Student: What surface does this minibinder cover on its target, a fimbrial protein from Enterobacteriaceae?

Target: MKTRMTLILSALAGGLTLLSSPIRAEDIPIKITGTVQVPPCKINNNTDFNVPFGKISLQKVDGRNYAQPTTVEVSCEYFKGRPYIRLSGGTGQLSGAPDNVLKTTGANPETLGIALYQGDSVDTSSPLKIGAGEQGQLGYEIKKGLSASNTQKSQFTFTAVPYKLGSADLNAGTFSASITMSISYQ

Starting binder: MEEFLEELKKVGQGKGFLESLKIIEDDPDEFARDFFENLISNFSEELKEKLRAIFEKYMKKRNQ

Computed backbone of the complex, before any changes:
């Protein structure tokens, strides 16, 4: 009996075995897919934080003066592997400067940046680089500034410092910068 | 300066904080105080109060 003949004619069926063939067996391919992902750590209890510079002397801006070491709390539910930090969004990188220099808005948007370093000082061997990095959009490996690795609770210390691109004088005025920070283990 | 380091170890800081504090040594009092308040702005209120007490001693010596 062909299923297309018997099934179509009887919409009212009651007591009979219906449309589904009782002994019909089909191999149905099952596609099993997924993404193995590690959730990012919580930084500063998932709240914004500021690195204020206040009033600074423009003539003292040399990429070392007015450095602001900043320490934030880090809480990770998953902490196996190596720690990474991604800096993205916000005002982005200052064009023409090294890749650890954040662009500012305000009086000097093309010449005044904020250089970022891992740890509690201006350490040019330990830049805190902006961007997606080399490992699956995780940013760059943290080499310095974590109080402890592979633990649920830790602190991350980095240093922000005003940076001048080129030799031209800076104009007086305000400045601001922003970036999104994400820490994760992989 | 040693008093600052004693408190700062609780948050994993020390050397960079002191280097930044030296930058304002020749600044007028108003600007030095503003910079100091920004330097400590992300610490807990309890730590801020301790650091402020140490900073006032530092400022007194500086102005003598």
């Amino acid at each position: 009996m062909k299923t297309r003949m018997t099934l179509i004619l009887s919409a009212l069926a009651g007591g009979l075995t219906l449309l589904s063939s009782p002994i019909r067996a089909e191999d149905i391919p099952i596609k099993i897919t997924g993404t193995v992902q590690v959730p990012p750590c919580k930084i500063n209890n998932n709240t914004d934080f500021n690195v204020p510079f206040g009033k600074i002397s423009l003539q003292k801006v040399d990429g070392r003066n007015y450095a602001q070491p900043t320490t934030v709390e880090v809480s990770c539910e998953y902490f196996k592997g190596r720690p990474y930090i991604r800096l993205s969004g916000g005002t982005g990188q200052l064009s023409g400067a090294p890749d650890n220099v954040l662009k500012t808005t305000g009086a000097n948007p093309e010449t005044l940046g904020i250089a970022l370093y891992q740890g509690d000082s201006v350490d040019t061997s330990s830049p805190l680089k902006i961007g997606a990095g080399e490992q699956g959009q995780l940013g760059y490996e943290i080499k310095k500034g974590l109080s402890a690795s592979n633990t649920q609770k830790s602190q991350f210390t980095f240093t922000a410092v005003p940076y001048k691109l080129g030799s031209a004088d800076l104009n007086a005025g305000t400045f601001s910068a922003s970036i999104t920070m994400s820490i994760s283990y992989q | 300066m040693e008093e600052f380091l004693e408190e700062l170890k609780k948050v994993g800081q020390g050397k960079g904080f002191l280097e930044s504090l030296k930058i304002i040594e020749d600044d007028p009092d108003e600007f030095a105080r503003d910079f100091f308040e920004n330097l400590i702005s992300n610490f807990s209120e309890e730590l801020k109060e301790k650091l402020r007490a140490i900073f006032e001693k530092y400022m007194k010596k500086r102005n003598q």

Tutor: Mostly loops, including the target's Pro52 to Lys55, Asn65 to Ala67 and Asp120, along with Lys60 in a helix and Gln68 and Pro69 in a strand. The structures are modelled, and every binding outcome is a prediction drawn from them, not a measurement.

Student: The first variant pairs Q13E with L39R. The binder's loop residue Gln13 touches the target's Pro69 and hydrogen-bonds to Thr71, while Leu39, in binder helix 3, rests against target Gln68. What happens?

Tutor: The pair is predicted to weaken binding, so the starting design remains our template, the best so far. No reliable pose emerges, and neither new charge can be blamed separately.

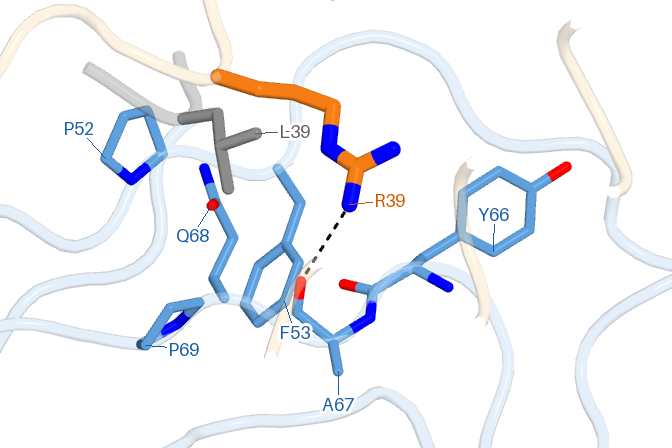
L39R near the target's Tyr66, Gln68 and Pro69, with the old side chain gray, the new one orange and target residues blue. Only one of the repeated predictions is pictured each time, with dashes for its possible hydrogen bonds; the description keeps to bonds found in a majority of the models.

Student: What about N42M? Asn42, in a binder loop, hydrogen-bonds to the backbone of target Asn50.

Tutor: That is a predicted loss. The pose is uncertain, but methionine's side chain cannot supply that hydrogen bond, which may be the reason.

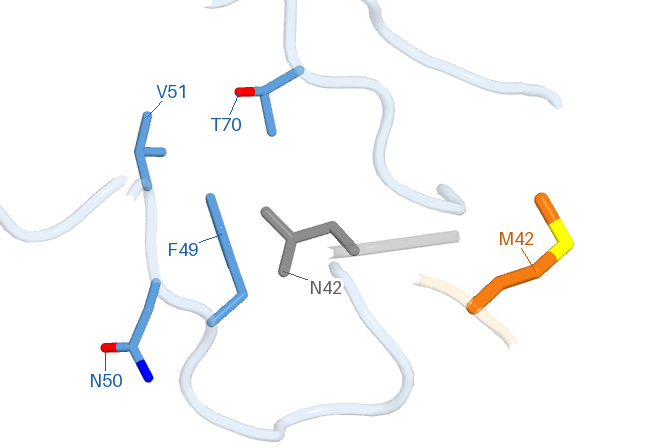
N42M laid onto the template's pose, near target Phe49, Asn50 and Val51.

Student: And S20M? Ser20, in binder helix 2, hydrogen-bonds to the backbone of target Ala67.

Tutor: It is expected to reduce affinity. The binder has no dependable placement; perhaps a long, nonpolar side chain fits poorly so near the target's backbone.

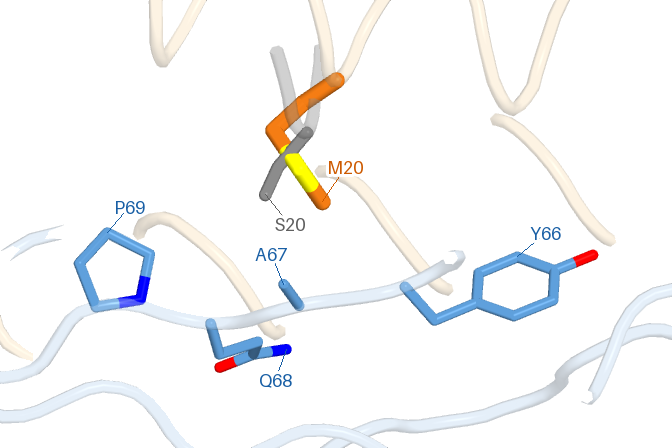
S20M beside target Tyr66, Ala67 and Gln68.

Student: L39S replaces the leucine lying against target Gln68 with serine. How does it fare?

Tutor: It is predicted to strengthen binding and becomes the template. Ser39 hydrogen-bonds to target Gln68, suggesting that a small hydroxyl suits this amide better than a hydrocarbon does. Elsewhere, binder Ser20 settles against target Ala67, and the backbone of binder Asp26 bonds to target Lys60, while the binder's Val11 and Gln13 lose their contacts.

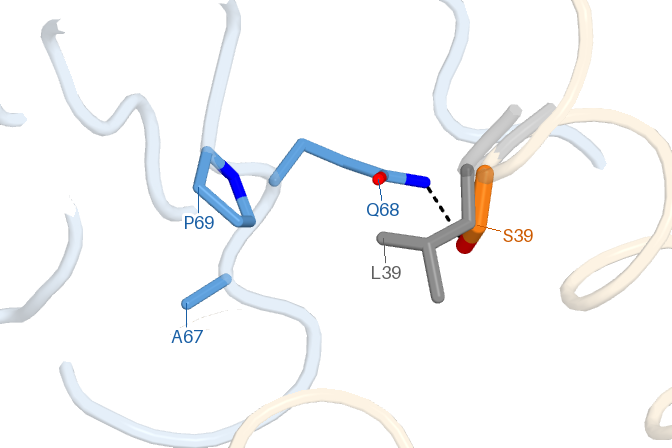
L39S with target Ala67, Gln68 and Pro69.

Student: Next come Q13M and F17M. Gln13 now has no lasting partner, and Phe17, in helix 2, leans on target Pro69.

Tutor: Together they bring a predicted gain, and both are kept. Met17 still meets Pro69, while Met13 stays unpartnered. Binder Ser20 gains a backbone partner for hydrogen bonding in target Ala67, and binder Asn38 reaches target Gly54. Flexible Met17 may let the helix seat better, though neither mutation is tested alone.

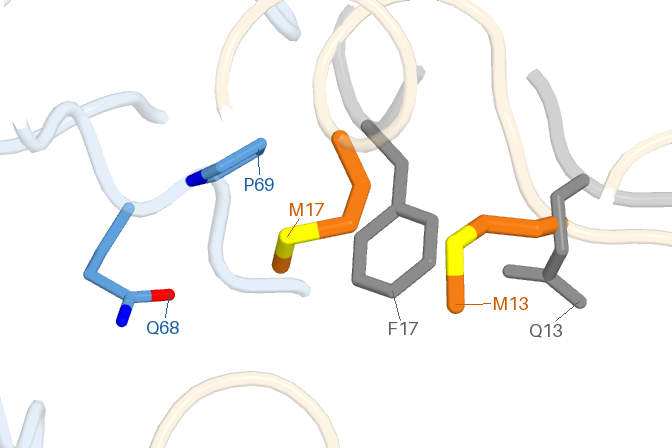
F17M and Q13M with target Gln68 and Pro69.

Student: What of G16D, D26E and D34N? The backbones of Gly16, in helix 2, and Asp26, in a loop, bond to target Asp120 and Lys60 respectively. Asp34, in helix 3, lies against target Gly54 and Lys55, bonding to the latter's backbone.

Tutor: The predicted loss is large, with no trustworthy pose. An acid beside the target's Asp120 could be repelled, but the other mutations may contribute.

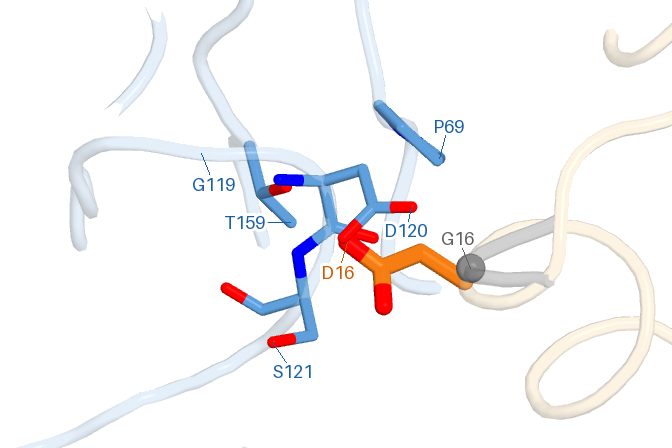
G16D laid onto the template's pose, near target Gly119, Asp120 and Ser121.

Student: Suppose G16D comes with D27E and D34I instead? The binder's loop residue Asp27 forms a salt bridge with target Lys60 and hydrogen bonds with Ser57 and Tyr66.

Tutor: This is expected to reduce affinity sharply, and the pose is unresolved. Besides any trouble at position 16, longer glutamate might disturb that network, and isoleucine's side chain cannot replace Asp34's hydrogen bond.

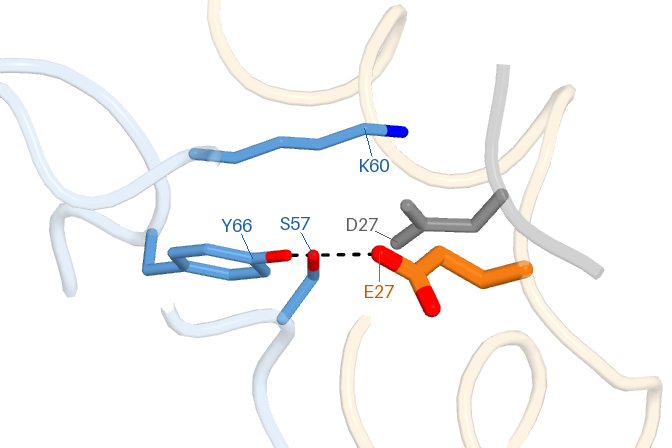
D27E among target Ser57, Lys60 and Tyr66.

Student: And G16E alone, at the glycine whose backbone bonds to target Asp120?

Tutor: By itself it is predicted to weaken binding greatly. Without a credible pose the cause is an inference: charge repulsion, crowding, or loss of a backbone shape that glycine allows.

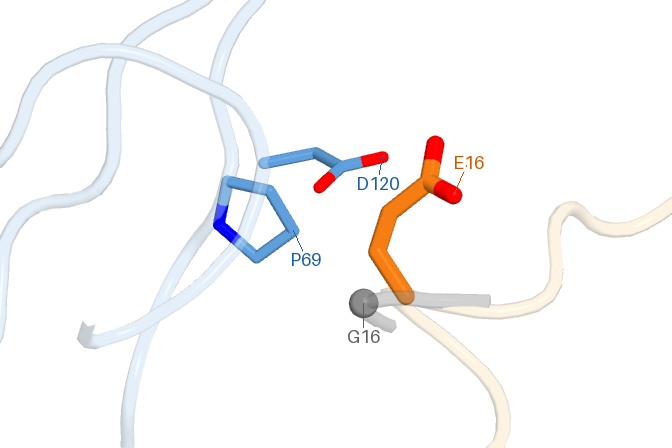
G16E near target Pro69 and Asp120.

Student: What does F35Q do? Phe35, in binder helix 3, sits against target Tyr66 and Gln68.

Tutor: It brings a large predicted loss. The binder's position is unclear, but a polar amide probably cannot replace the broad, flat surface that the ring offers those residues.

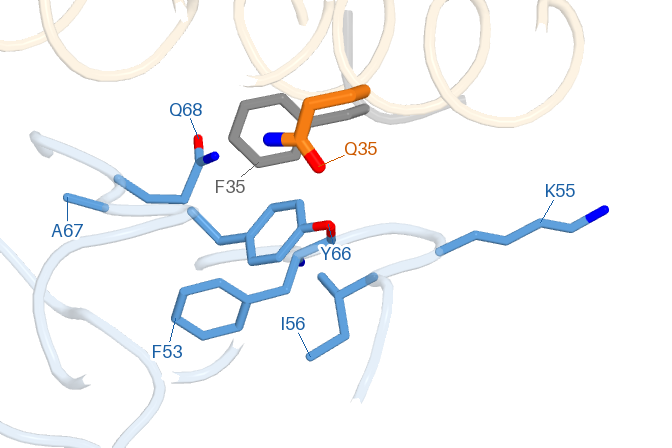
F35Q among target Phe53, Ile56, Tyr66 and Gln68.

Student: Another variant combines G16L, D34W and S39N, changing residues that hydrogen-bond to target Asp120, Lys55 and Gln68 respectively.

Tutor: It is predicted to be very harmful, leaving no clear placement. Leucine is uncharged, so bulk at position 16 could explain every loss involving that glycine, although the larger residues at 34 and 39 confound this case.

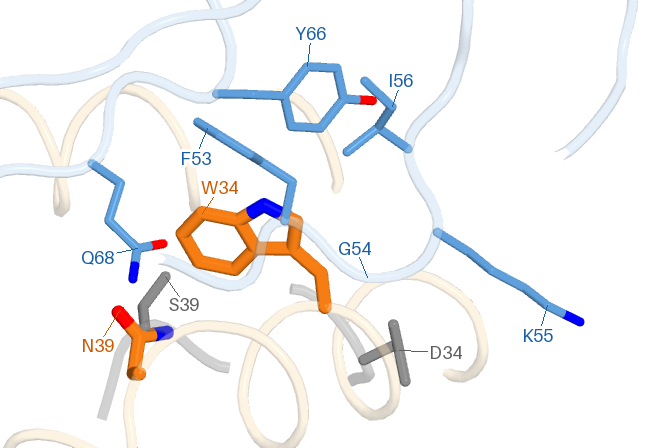
D34W and S39N near target Gly54, Lys55 and Gln68.

Student: How about I23V? Ile23, in binder helix 2, touches target Lys60, Asn65 and Tyr66.

Tutor: This mutation is expected to enhance affinity and joins the template. Val23 keeps the contacts with Asn65 and Tyr66, and its backbone now hydrogen-bonds to Lys60. Having one carbon fewer may let the helix approach more closely.

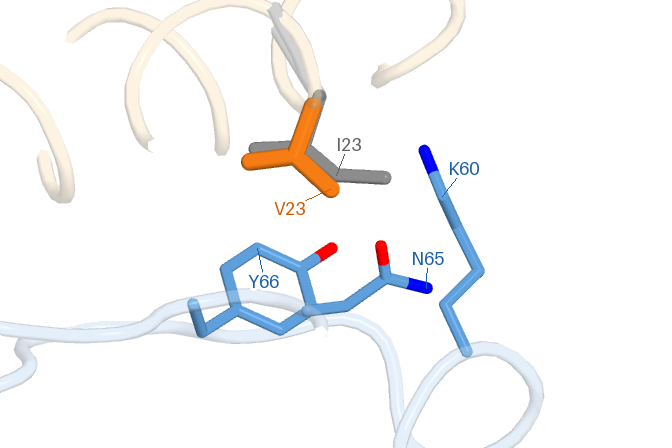
I23V with target Lys60, Asn65 and Tyr66.

Student: What if V23I reverses that, alongside S39G and S41G? Ser39 bonds to target Gln68, while Ser41, also in helix 3, only grazes target Pro52.

Tutor: Binding is predicted to weaken greatly, so Val23 stays. No pose is reliable enough to show why. Glycine removes the hydroxyl at 39, and two glycines could loosen the helix, but these effects cannot be separated from the reversal.

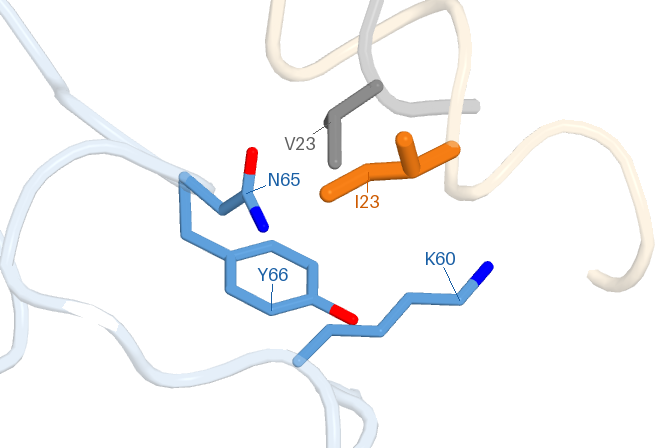
V23I beside target Lys60, Asn65 and Tyr66.

Student: And F31L with S44P and L51S? Phe31, in binder helix 3, covers target Lys55, Ile56 and Ser57. The binder's Ser44, in a loop, and Leu51, in helix 4, have no regular target partner.

Tutor: The trio is predicted to be helpful and is carried forward. Leu31 retains Lys55 and Ser57 but leaves Ile56, while Pro44 and Ser51 remain off the interface. Binder Asp27 loses its bond to target Ser57, and binder Asn38 leaves target Gly54. The contacts don't explain this gain, and no single mutation can take the credit.

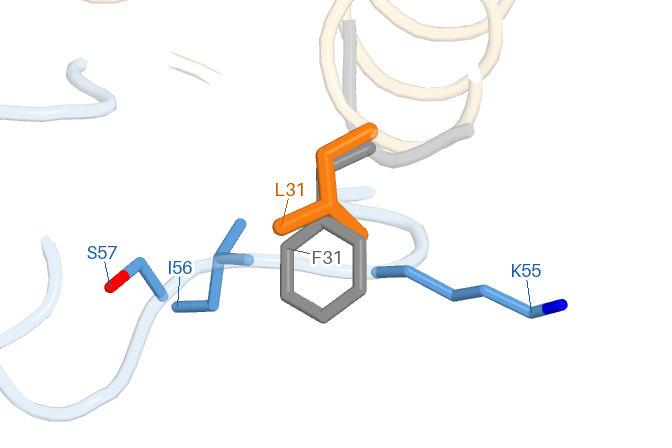
F31L against target Lys55, Ile56 and Ser57.

Student: What comes of K15R with F35M? Lys15, in binder helix 2, just brushes target Asp120, and Phe35 still rests on target Tyr66 and Gln68.

Tutor: A large loss is predicted. Arg15 makes a salt bridge with Asp120, but Met35 reaches only Tyr66. The binder's Ser39 loses its bond to Gln68, and its Ser20 and Asn38 stop packing against target Ala67 and Phe53 respectively. Given F35Q, the missing ring is the likelier cause.

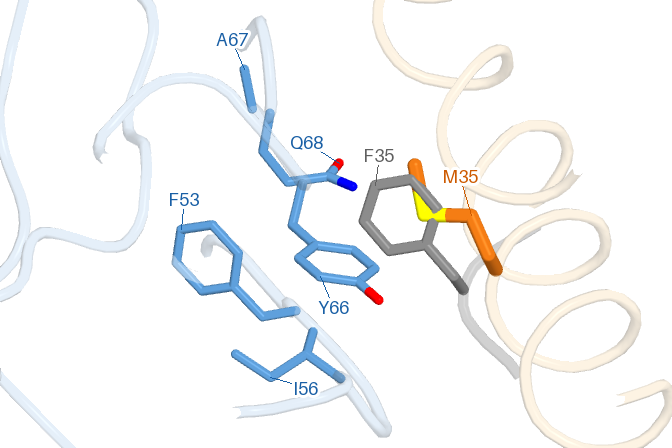
F35M among target Phe53, Tyr66 and Gln68.

Student: And K15D alone, reversing the charge that skims target Asp120?

Tutor: It is predicted to be harmless, with binding about the same, so the template stands. Asp15 hardly meets Asp120 either, and binder Asp34 slips off target Gly54. Position 15 may be too peripheral for its charge to matter much.

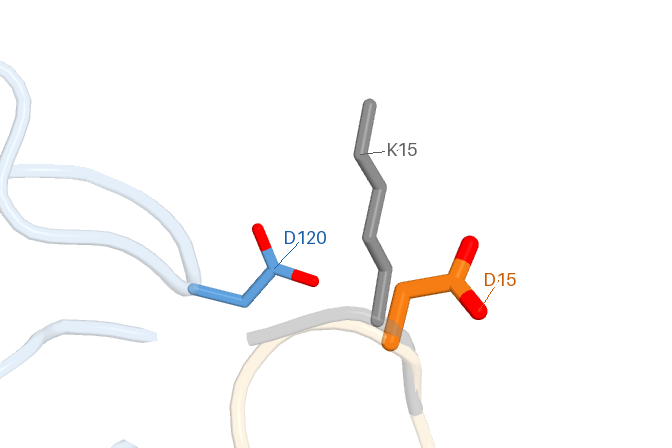
K15D near target Asp120.

Student: Which design comes out best overall?

Tutor: The one carrying Q13M, F17M, I23V, F31L, L39S, S44P and L51S. It has a confidently modelled interface and a large predicted gain over the start.

Final binder: MEEFLEELKKVGMGKGMLESLKVIEDDPDELARDFFENSISNFPEELKEKSRAIFEKYMKKRNQ

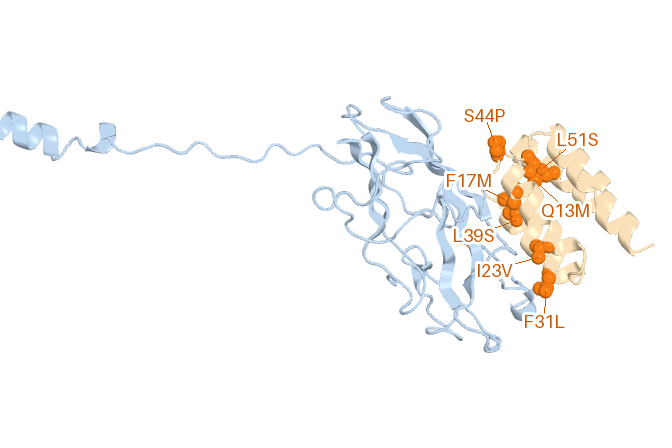
The whole final complex, with the target pale blue, the binder pale orange and side chains that differ from the start as orange spheres.

Student: So what does this target want from a binder?

Tutor: The predictions favor an aromatic ring at binder position 35, against target Tyr66 and Gln68. Around it they favor small side chains: serine at 20 for the backbone of target Ala67, serine at 39 for Gln68, and valine at 23 for Asn65 and Tyr66. Nonpolar Met17 and Leu31 on the binder cover target Pro69 and Lys55 respectively, though neither is tested alone.

In the final model, acids face the target's lysines: binder Asp26 and Asp27 pair with Lys60, while binder Glu30 and Asp34 engage Lys55. Binder Asn38 covers target Pro52 and Phe53.

The predictions argue against adding a side chain at binder Gly16, removing the ring at 35, or replacing the hydrogen-bonding residues at 20 and 42 with methionine.